Target: DUF7513 domain-containing protein from Halobacteriales

Target sequence: MSLLDKYTKGWSFRTNKPSFSEGDEIAVFVTGMEDGTPIARIGDSKLRLPDAPAGLVDKRVLLRVTSFDDNNHLGEAEYVETVGESAF

Starting binder sequence: SKEEAEEVLKAIKEIYEIVKKKGEKPGSNPKFLWEYMKQLLTGYISEESFEIRFKRFKKKYKYKYKSFLEFILNFLLFLIEELEEYIKNQ

The predicted pose of the binder on its target:
């Protein structure tokens, strides 16, 4: 074990940027809005929610992924239902 | 690498500010805030790295926080400090 291993022990960075596949169902927080569209940020990846109802920011929602671009880590998902409280 | 660590450090500092702002609002739920923080951290460090640091943090902070929000924020500061030491020694 090198001296460098002493300082780096237990660190492993960016094992994978989050990826999703068409048809995945996930429960995640809506974290913000971009151009009027709700966004769920998961690490360095984003899912856009076109046609989702208003007022979802800071709520946990069930999404179904409809597309995901692995090169840009950007995707789209359809809103299924709100599953969390809005207690933020 | 040092470059990856610097990117992760920047992200964790941003997450700290987001979590602090949301947790200071009246009626915030710390359990949801913990899960929200974990969602934002996804993929920046491995699950193993997270668990190792969380275990160390719990030993250091046993009985030292007044609220769960304080616990969450101090965990993020602990990650920042350890990551800054890693970068310094690269």
């Amino acid at each position: 074990m090198s001296l460098l291993d002493k300082y780096t022990k237990g660190w492993s960075f960016r094992t994978n940027k989050p990826s999703f596949s068409e048809g995945d169902e996930i429960a995640v927080f809506v974290t913000g809005m971009e151009d009027g569209t709700p966004i769920a940020r998961i690490g360095d990846s984003k899912l856009r929610l076109p046609d989702a109802p208003a007022g979802l920011v800071d709520k946990r929602v069930l999404l179904r992924v409809t597309s995901f671009d692995d090169n840009n880590h950007l995707g789209e998902a359809e809103y299924v239902e709100t599953v969390g409280e809005s207690a933020f | 690498s040092k470059e990856e660590a610097e990117e992760v450090l920047k992200a964790i500092k941003e997450i700290y500010e987001i979590v602090k702002k949301k947790g200071e609002k009246p009626g915030s739920n710390p359990k949801f805030l913990w899960e929200y923080m974990k969602q934002l951290l996804t993929g920046y460090i491995s699950e193993e790295s997270f668990e190792i640091r969380f275990k160390r943090f719990k030993k250091k902070y046993k009985y030292k926080y007044k609220s769960f929000l304080e616990f969450i924020l101090n965990f993020l500061l602990f990650l920042i400090e350890e990551l800054e030491e890693y970068i310094k020694n690269q």

All structures and binding effects described here were computed, and none was measured.

## Design 1: F32W

Carrying F32W, the binder formed a predicted interaction with the target that matched that of the starting design. In the binder's second helix, F32 had rested against target F29 and A87. Tryptophan kept both partners and reached target R60, while binder K25 picked up target F88. The larger ring fitted, but the added contacts brought no clear benefit, and the starting design remained the baseline.

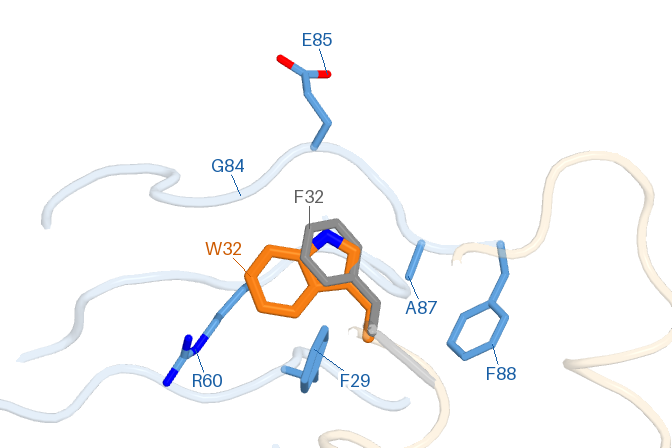
F32W near target F29, R60 and A87, with the old side chain in gray, the new one in orange and target residues in blue. These views use one predicted model apiece and draw its polar contacts as dashes; a bond that most other predictions lack is treated as absent in the text.

## Design 2: E4W

With E4W, predicted target binding was enhanced. E4, near the start of the first helix, had only grazed target F13. Tryptophan lay against target F13 and R14 and hydrogen-bonded to the R14 backbone. An indole offers both a broad nonpolar face and a hydrogen-bond donor, which may have suited this loop better than a carboxylate did. Elsewhere, binder S46 gained contact with target S12, while binder S49 lost its hydrogen bond there and F32 lost target A87. E4W was carried into the new baseline.

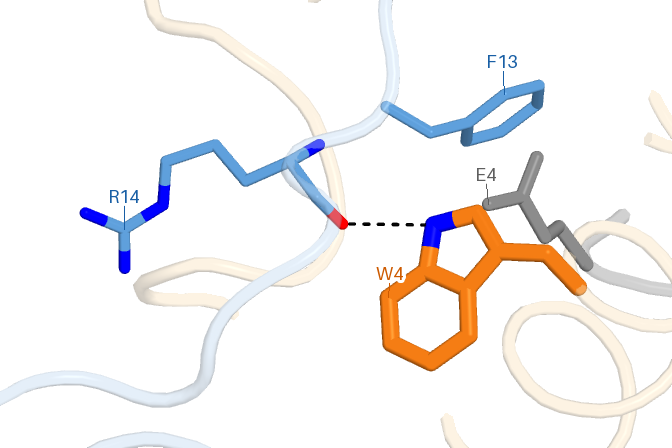
E4W beside target F13 and R14.

## Design 3: P26Y

After P26Y, the binder was expected to bind more tightly. Proline, at the end of the first helix, had made no lasting target contact. Tyrosine leaned against target D58 and hydrogen-bonded to it. Binder Y36 also engaged D58 in both ways, and binder E35 formed a salt bridge with target R60, although F32 lost target S86. The gain could have come from the tyrosine's reach, from its neighbors settling differently once proline was gone, or from both. The baseline now held E4W and P26Y.

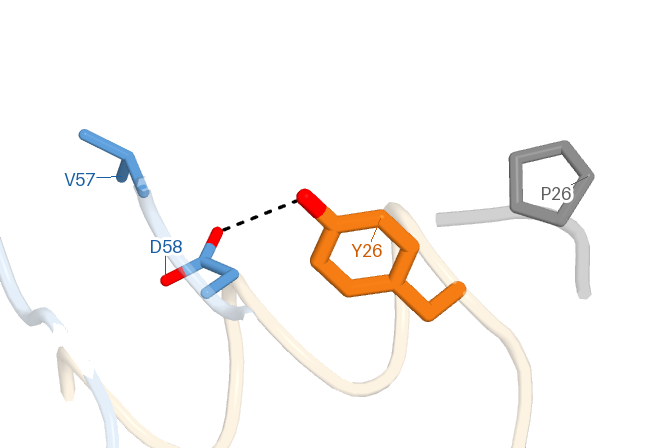
P26Y near target V57 and D58, with the old binder overlaid on the new pose.

## Design 4: G43Q

The G43Q variant was predicted to bind the target far worse. Binder G43, in the loop after the second helix, had skimmed target R14, T15 and N16. Glutamine pressed against target P18, I42 and G43 and hydrogen-bonded to the I42 backbone. Despite these and other new contacts, binder W4 and E7 lost their hold on target R14, and binder Y36 lost its hydrogen bond to target D58. Fitting a side chain here probably disturbed the surrounding interface, so extra contacts were a poor guide to the outcome. Glycine stayed.

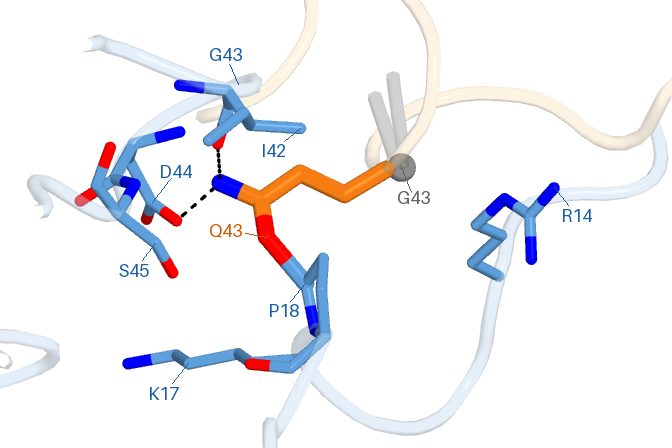
G43Q among target R14, P18, I42 and G43.

## Design 5: F32M

Carrying F32M, the binder made a stronger computed interaction than the baseline did. In this background, F32 touched only target F29. Methionine kept that contact and extended along target E85, S86 and A87, near the chain's end. Binder K22 and S28 gained target F88, and K22 hydrogen-bonded to the backbone of target T31, while binder Y26 let go of D58. A flexible, nonaromatic side chain may have let the target's tail settle more closely than either phenylalanine or tryptophan allowed. F32M joined E4W and P26Y in the baseline.

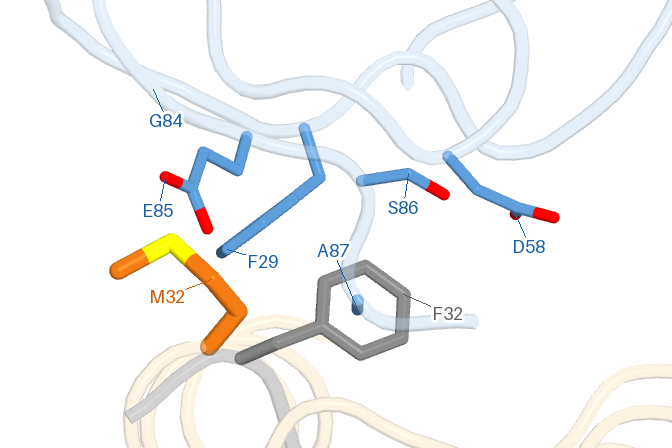
F32M with target F29, E85, S86 and A87.

## Design 6: Q39L

With Q39L, predicted binding was greatly diminished. Q39, in the second helix, had nestled against target V28, F29 and I42. It had hydrogen-bonded to the backbones of target F29 and R41, and its own backbone had bonded to that of target G43. The leucine variant could not be placed reliably on the target, so its contacts were unknown. Leucine is similar in size but lacks the amide, which suggested that side-chain hydrogen bonds to these strands helped fix the binder's position. Q39 was retained.

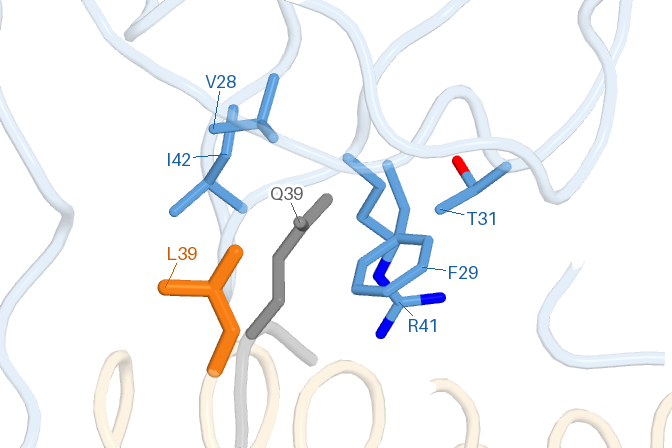
Q39L near target V28, F29, R41 and I42, with the variant overlaid on the earlier design's pose.

## Design 7: W4D

After W4D, the binder was predicted to bind much as before. In the current baseline, W4 no longer lay against target F13 and R14 and merely brushed T15. Aspartate made contact with T15, and binder Y86 gained target K9. Tryptophan's earlier advantage seemed to have faded as the interface shifted, a reminder that a residue's value can depend on the substitutions around it. The baseline kept W4.

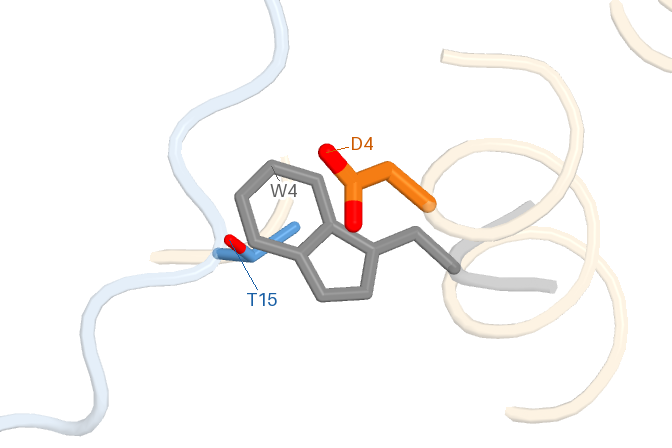
W4D beside target T15.

## Design 8: L83F

The L83F variant bound the target about as well in the model. L83, in the fourth helix, had touched target F13, whereas phenylalanine touched W11. Binder V8 moved from target F13 to R14, binder S28 lost target F88, and binder E7 came near the like-charged target D44. Trading one aromatic partner for another apparently left the overall balance unchanged, and the substitution was not adopted.

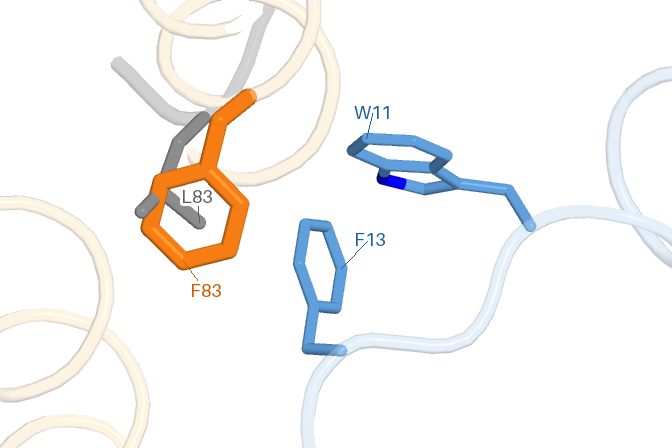
L83F with target W11 and F13.

## Design 9: S49L

Carrying S49L, the binder had a predicted interaction on a par with the baseline's. S49, in the third helix, had hydrogen-bonded to the backbone of target S12. Leucine gave up that bond and lay against target W11. The new nonpolar contact may have offset the polar one, or neither may have contributed much. Serine was kept.

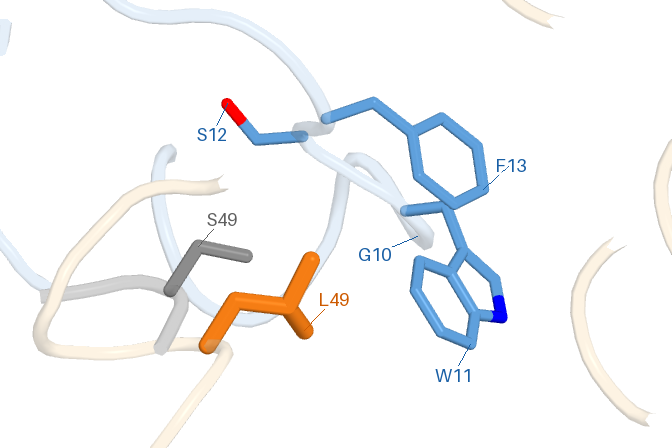
S49L near target W11 and S12.

## Design 10: G43A

With G43A, computed target binding was diminished. Like glycine, alanine made only glancing contact with target R14, T15 and N16, and it also grazed target I42 and G43. Binder M32, T42 and Y44 gained contacts, but binder S28, N29 and Y36 lost packing against target F88, A87 and T31, respectively. A methyl group cost less than glutamine had, consistent with a loop that had little spare room or needed glycine's backbone freedom. The baseline was unchanged.

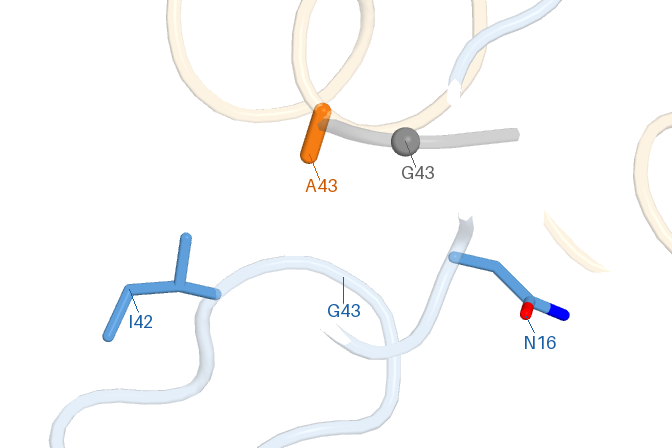
Binder substitution G43A beside target N16, I42 and G43.

## Design 11: Y36A

After Y36A, the binder was expected to bind more loosely. From the second helix, Y36 had spanned target F29, T31, D58, A87 and F88 and hydrogen-bonded to D58. Alanine reached only F29. The tyrosine had bridged the target's strands and its tail, and removing the ring and hydroxyl probably left that junction poorly filled. Y36 remained.

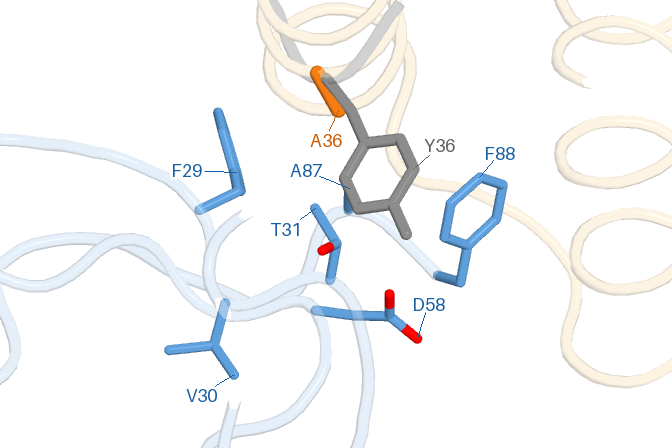
Y36A among target F29, T31, D58, A87 and F88.

## Design 12: I52L

The I52L variant was predicted to bind about as well as the baseline. I52, in the third helix, had only brushed target G10, and leucine made similarly faint contact with Y7 and G10. Moving a branch on a side chain at the rim of the interface apparently mattered little. The substitution was not carried forward.

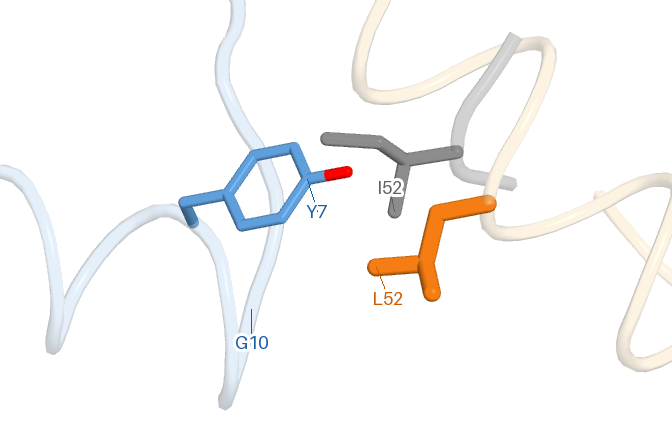
I52L near target Y7 and G10.

## Design 13: I45V

Carrying I45V, the binder matched the baseline in modelled binding. I45, in the loop before the third helix, had rested on target F13, while the shorter valine rested on W11. Both are branched and nonpolar, and these adjacent target rings seemed able to accommodate either. Isoleucine stayed in place.

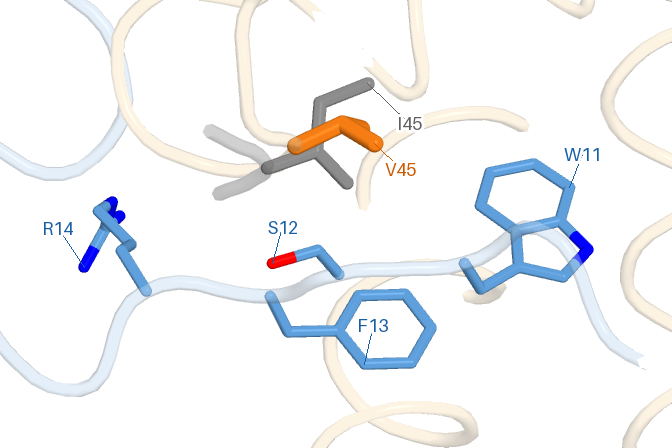
I45V with target W11 and F13.

## Design 14: M32L

With M32L, predicted binding was preserved. Leucine kept methionine's contacts with target F29, E85 and A87, though not with S86. Together with the earlier designs, this suggested that the site favored a medium-sized aliphatic side chain over an aromatic ring, with no special need for sulfur. The baseline retained M32.

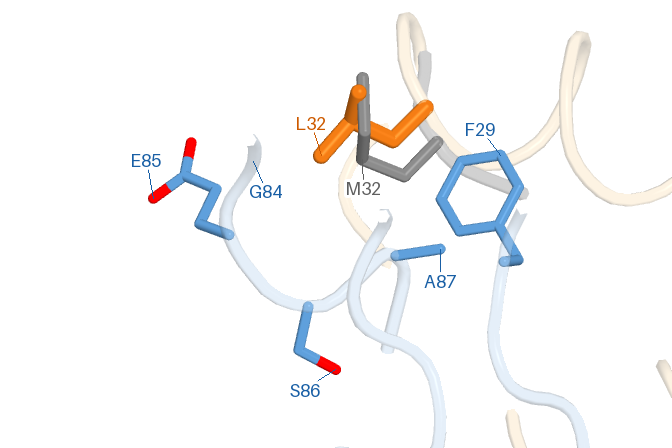
M32L with target F29, E85, S86 and A87.

## Design 15: E14A

After E14A, the binder was expected to bind as before. E14, in the first helix, had formed a salt bridge with target R41, and alanine made no persistent contact. Binder Y36 also lost packing against target D58, and S49 lost its hydrogen bond to target S12. Salt bridges can contribute little when water competes for both charges, which may have been the case here. E14 was left in the baseline.

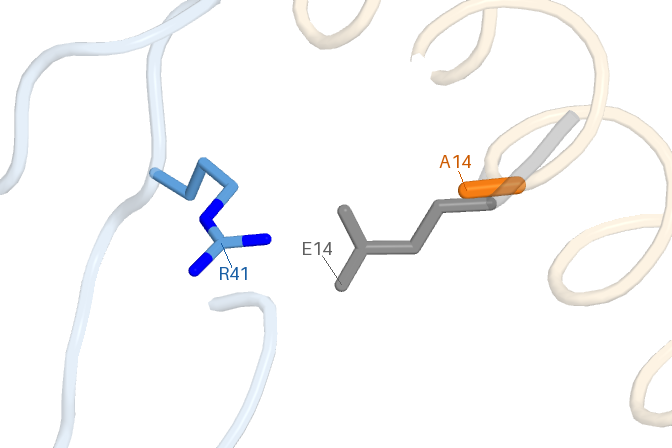
E14A near target R41.

## Design 16: S49T

The S49T variant showed about the same computed binding. Threonine preserved serine's hydrogen bond to the backbone of target S12 and added contact with W11. It thus combined what serine and leucine had offered separately, yet did no better than either. Position 49 therefore seemed to contribute little through these contacts, and serine was again retained.

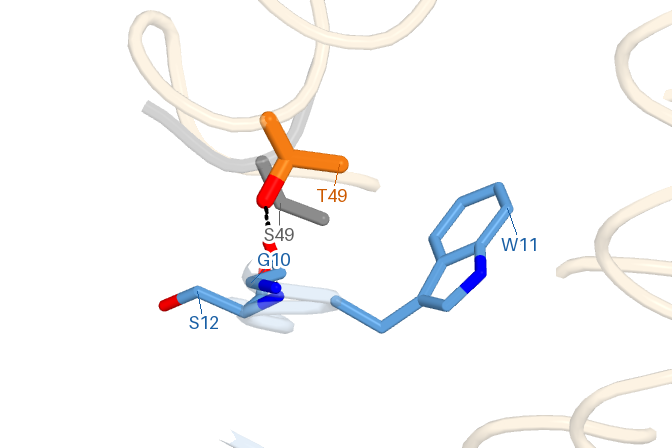
S49T beside target W11 and S12.

## Design 17: E82Q

Carrying E82Q, the binder formed a predicted interaction comparable to the baseline's. E82, in the fourth helix, had made marginal contact with target W11, and glutamine sat more firmly against it. A neutral amide may approach an aromatic face more readily than a carboxylate, but no benefit emerged, and the substitution was set aside.

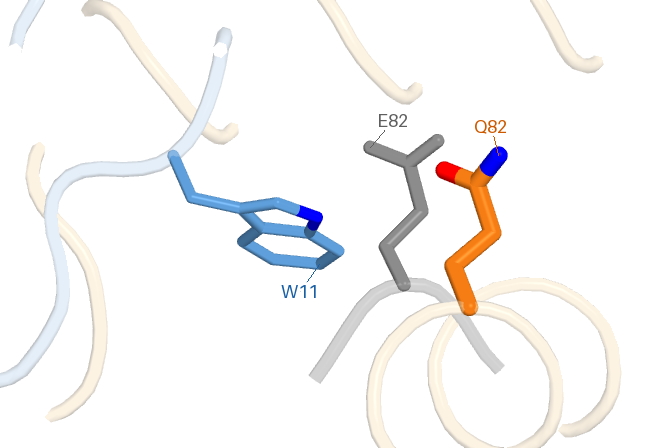
E82Q beside target W11.

## Design 18: Y36M

With Y36M, predicted binding fell sharply. Methionine reached target F29 and D58 but lost tyrosine's contacts with T31, A87 and F88 and its hydrogen bond to D58. Binder Y26 returned to D58, while binder K22, Y26 and S28 all lost F88. Neither replacement at position 36 could stand in for the ring and hydroxyl. The wider release of the target's tail may explain why methionine fared even worse than alanine. Tyrosine was kept.

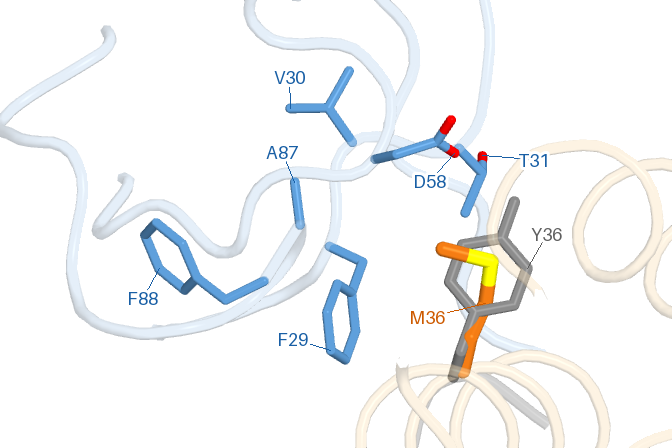
Y36M among target F29, T31, D58, A87 and F88.

## Design 19: K22A

After K22A, the binder was predicted to bind much more loosely. K22, in the first helix, had formed a salt bridge with target D58, hydrogen-bonded to the backbone of T31, and lain against D58 and F88. Alanine scarcely reached D58. Binder Y26 gained contact with D58, but binder S28 lost target F88, and N29 lost both its packing and its backbone hydrogen bond with target A87. Unlike E14, this charged residue appeared to support a whole network, so the loss could not be assigned to charge alone. K22 was retained.

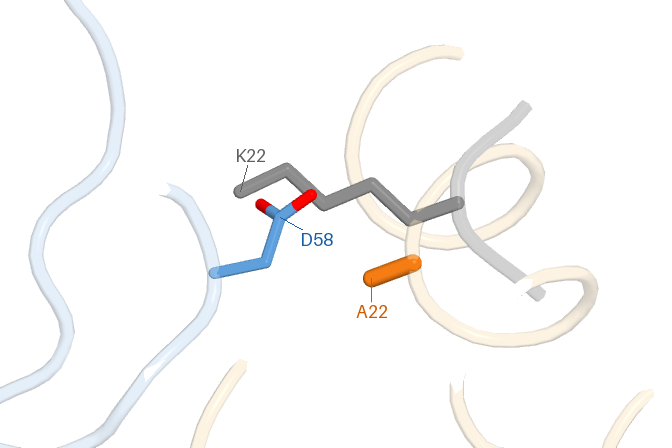
K22A near target D58, with the old binder overlaid on the new pose.

## The final design

The best design overall was design 5, which carried E4W, P26Y and F32M. It was predicted to bind far better than the starting binder, and its interface was modelled with confidence.

Final binder sequence: SKEWAEEVLKAIKEIYEIVKKKGEKYGSNPKMLWEYMKQLLTGYISEESFEIRFKRFKKKYKYKYKSFLEFILNFLLFLIEELEEYIKNQ

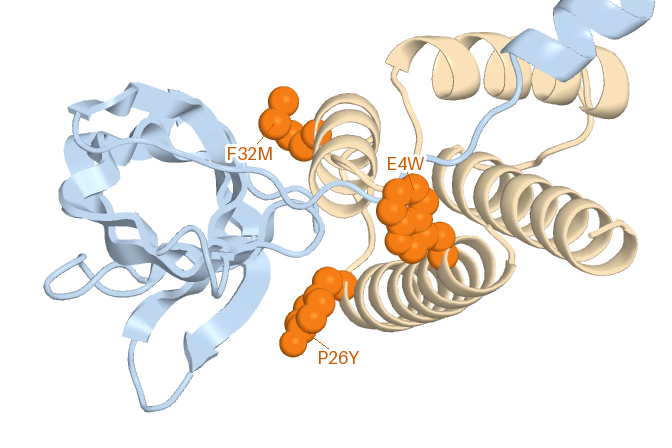
The whole final complex, with the target in pale blue, the binder in pale orange and the side chains that differ from the start as orange spheres.

## What this target wants from a binder

The predictions favored a binder that held the target's strands and tail together, chiefly through binder positions 22, 36 and 39. They favored lysine at 22, long and charged enough to join target D58, T31 and F88, and tyrosine at 36, covering the surface from F29 to F88 while hydrogen-bonding to D58. At 39 they favored glutamine, whose amide could bond to the backbones of target F29 and R41. Position 43 was best left as glycine.

Around this core, the models preferred methionine or leucine at binder position 32, between target F29 and the tail. Tyrosine improved on proline at 26, although its partner shifted from target D58 to F88. Tryptophan at 4 helped when introduced but later proved replaceable. Binder positions 45, 49, 52, 82 and 83, facing the target's G10 to F13 stretch, tolerated the substitutions tried without gaining from them, and the salt bridge from binder E14 appeared dispensable.

The predictions argued against adding a side chain at binder position 43, exchanging the polar groups at 22, 36 or 39 for nonpolar ones, and accepting new local contacts at the cost of the network around target D58, A87 and F88.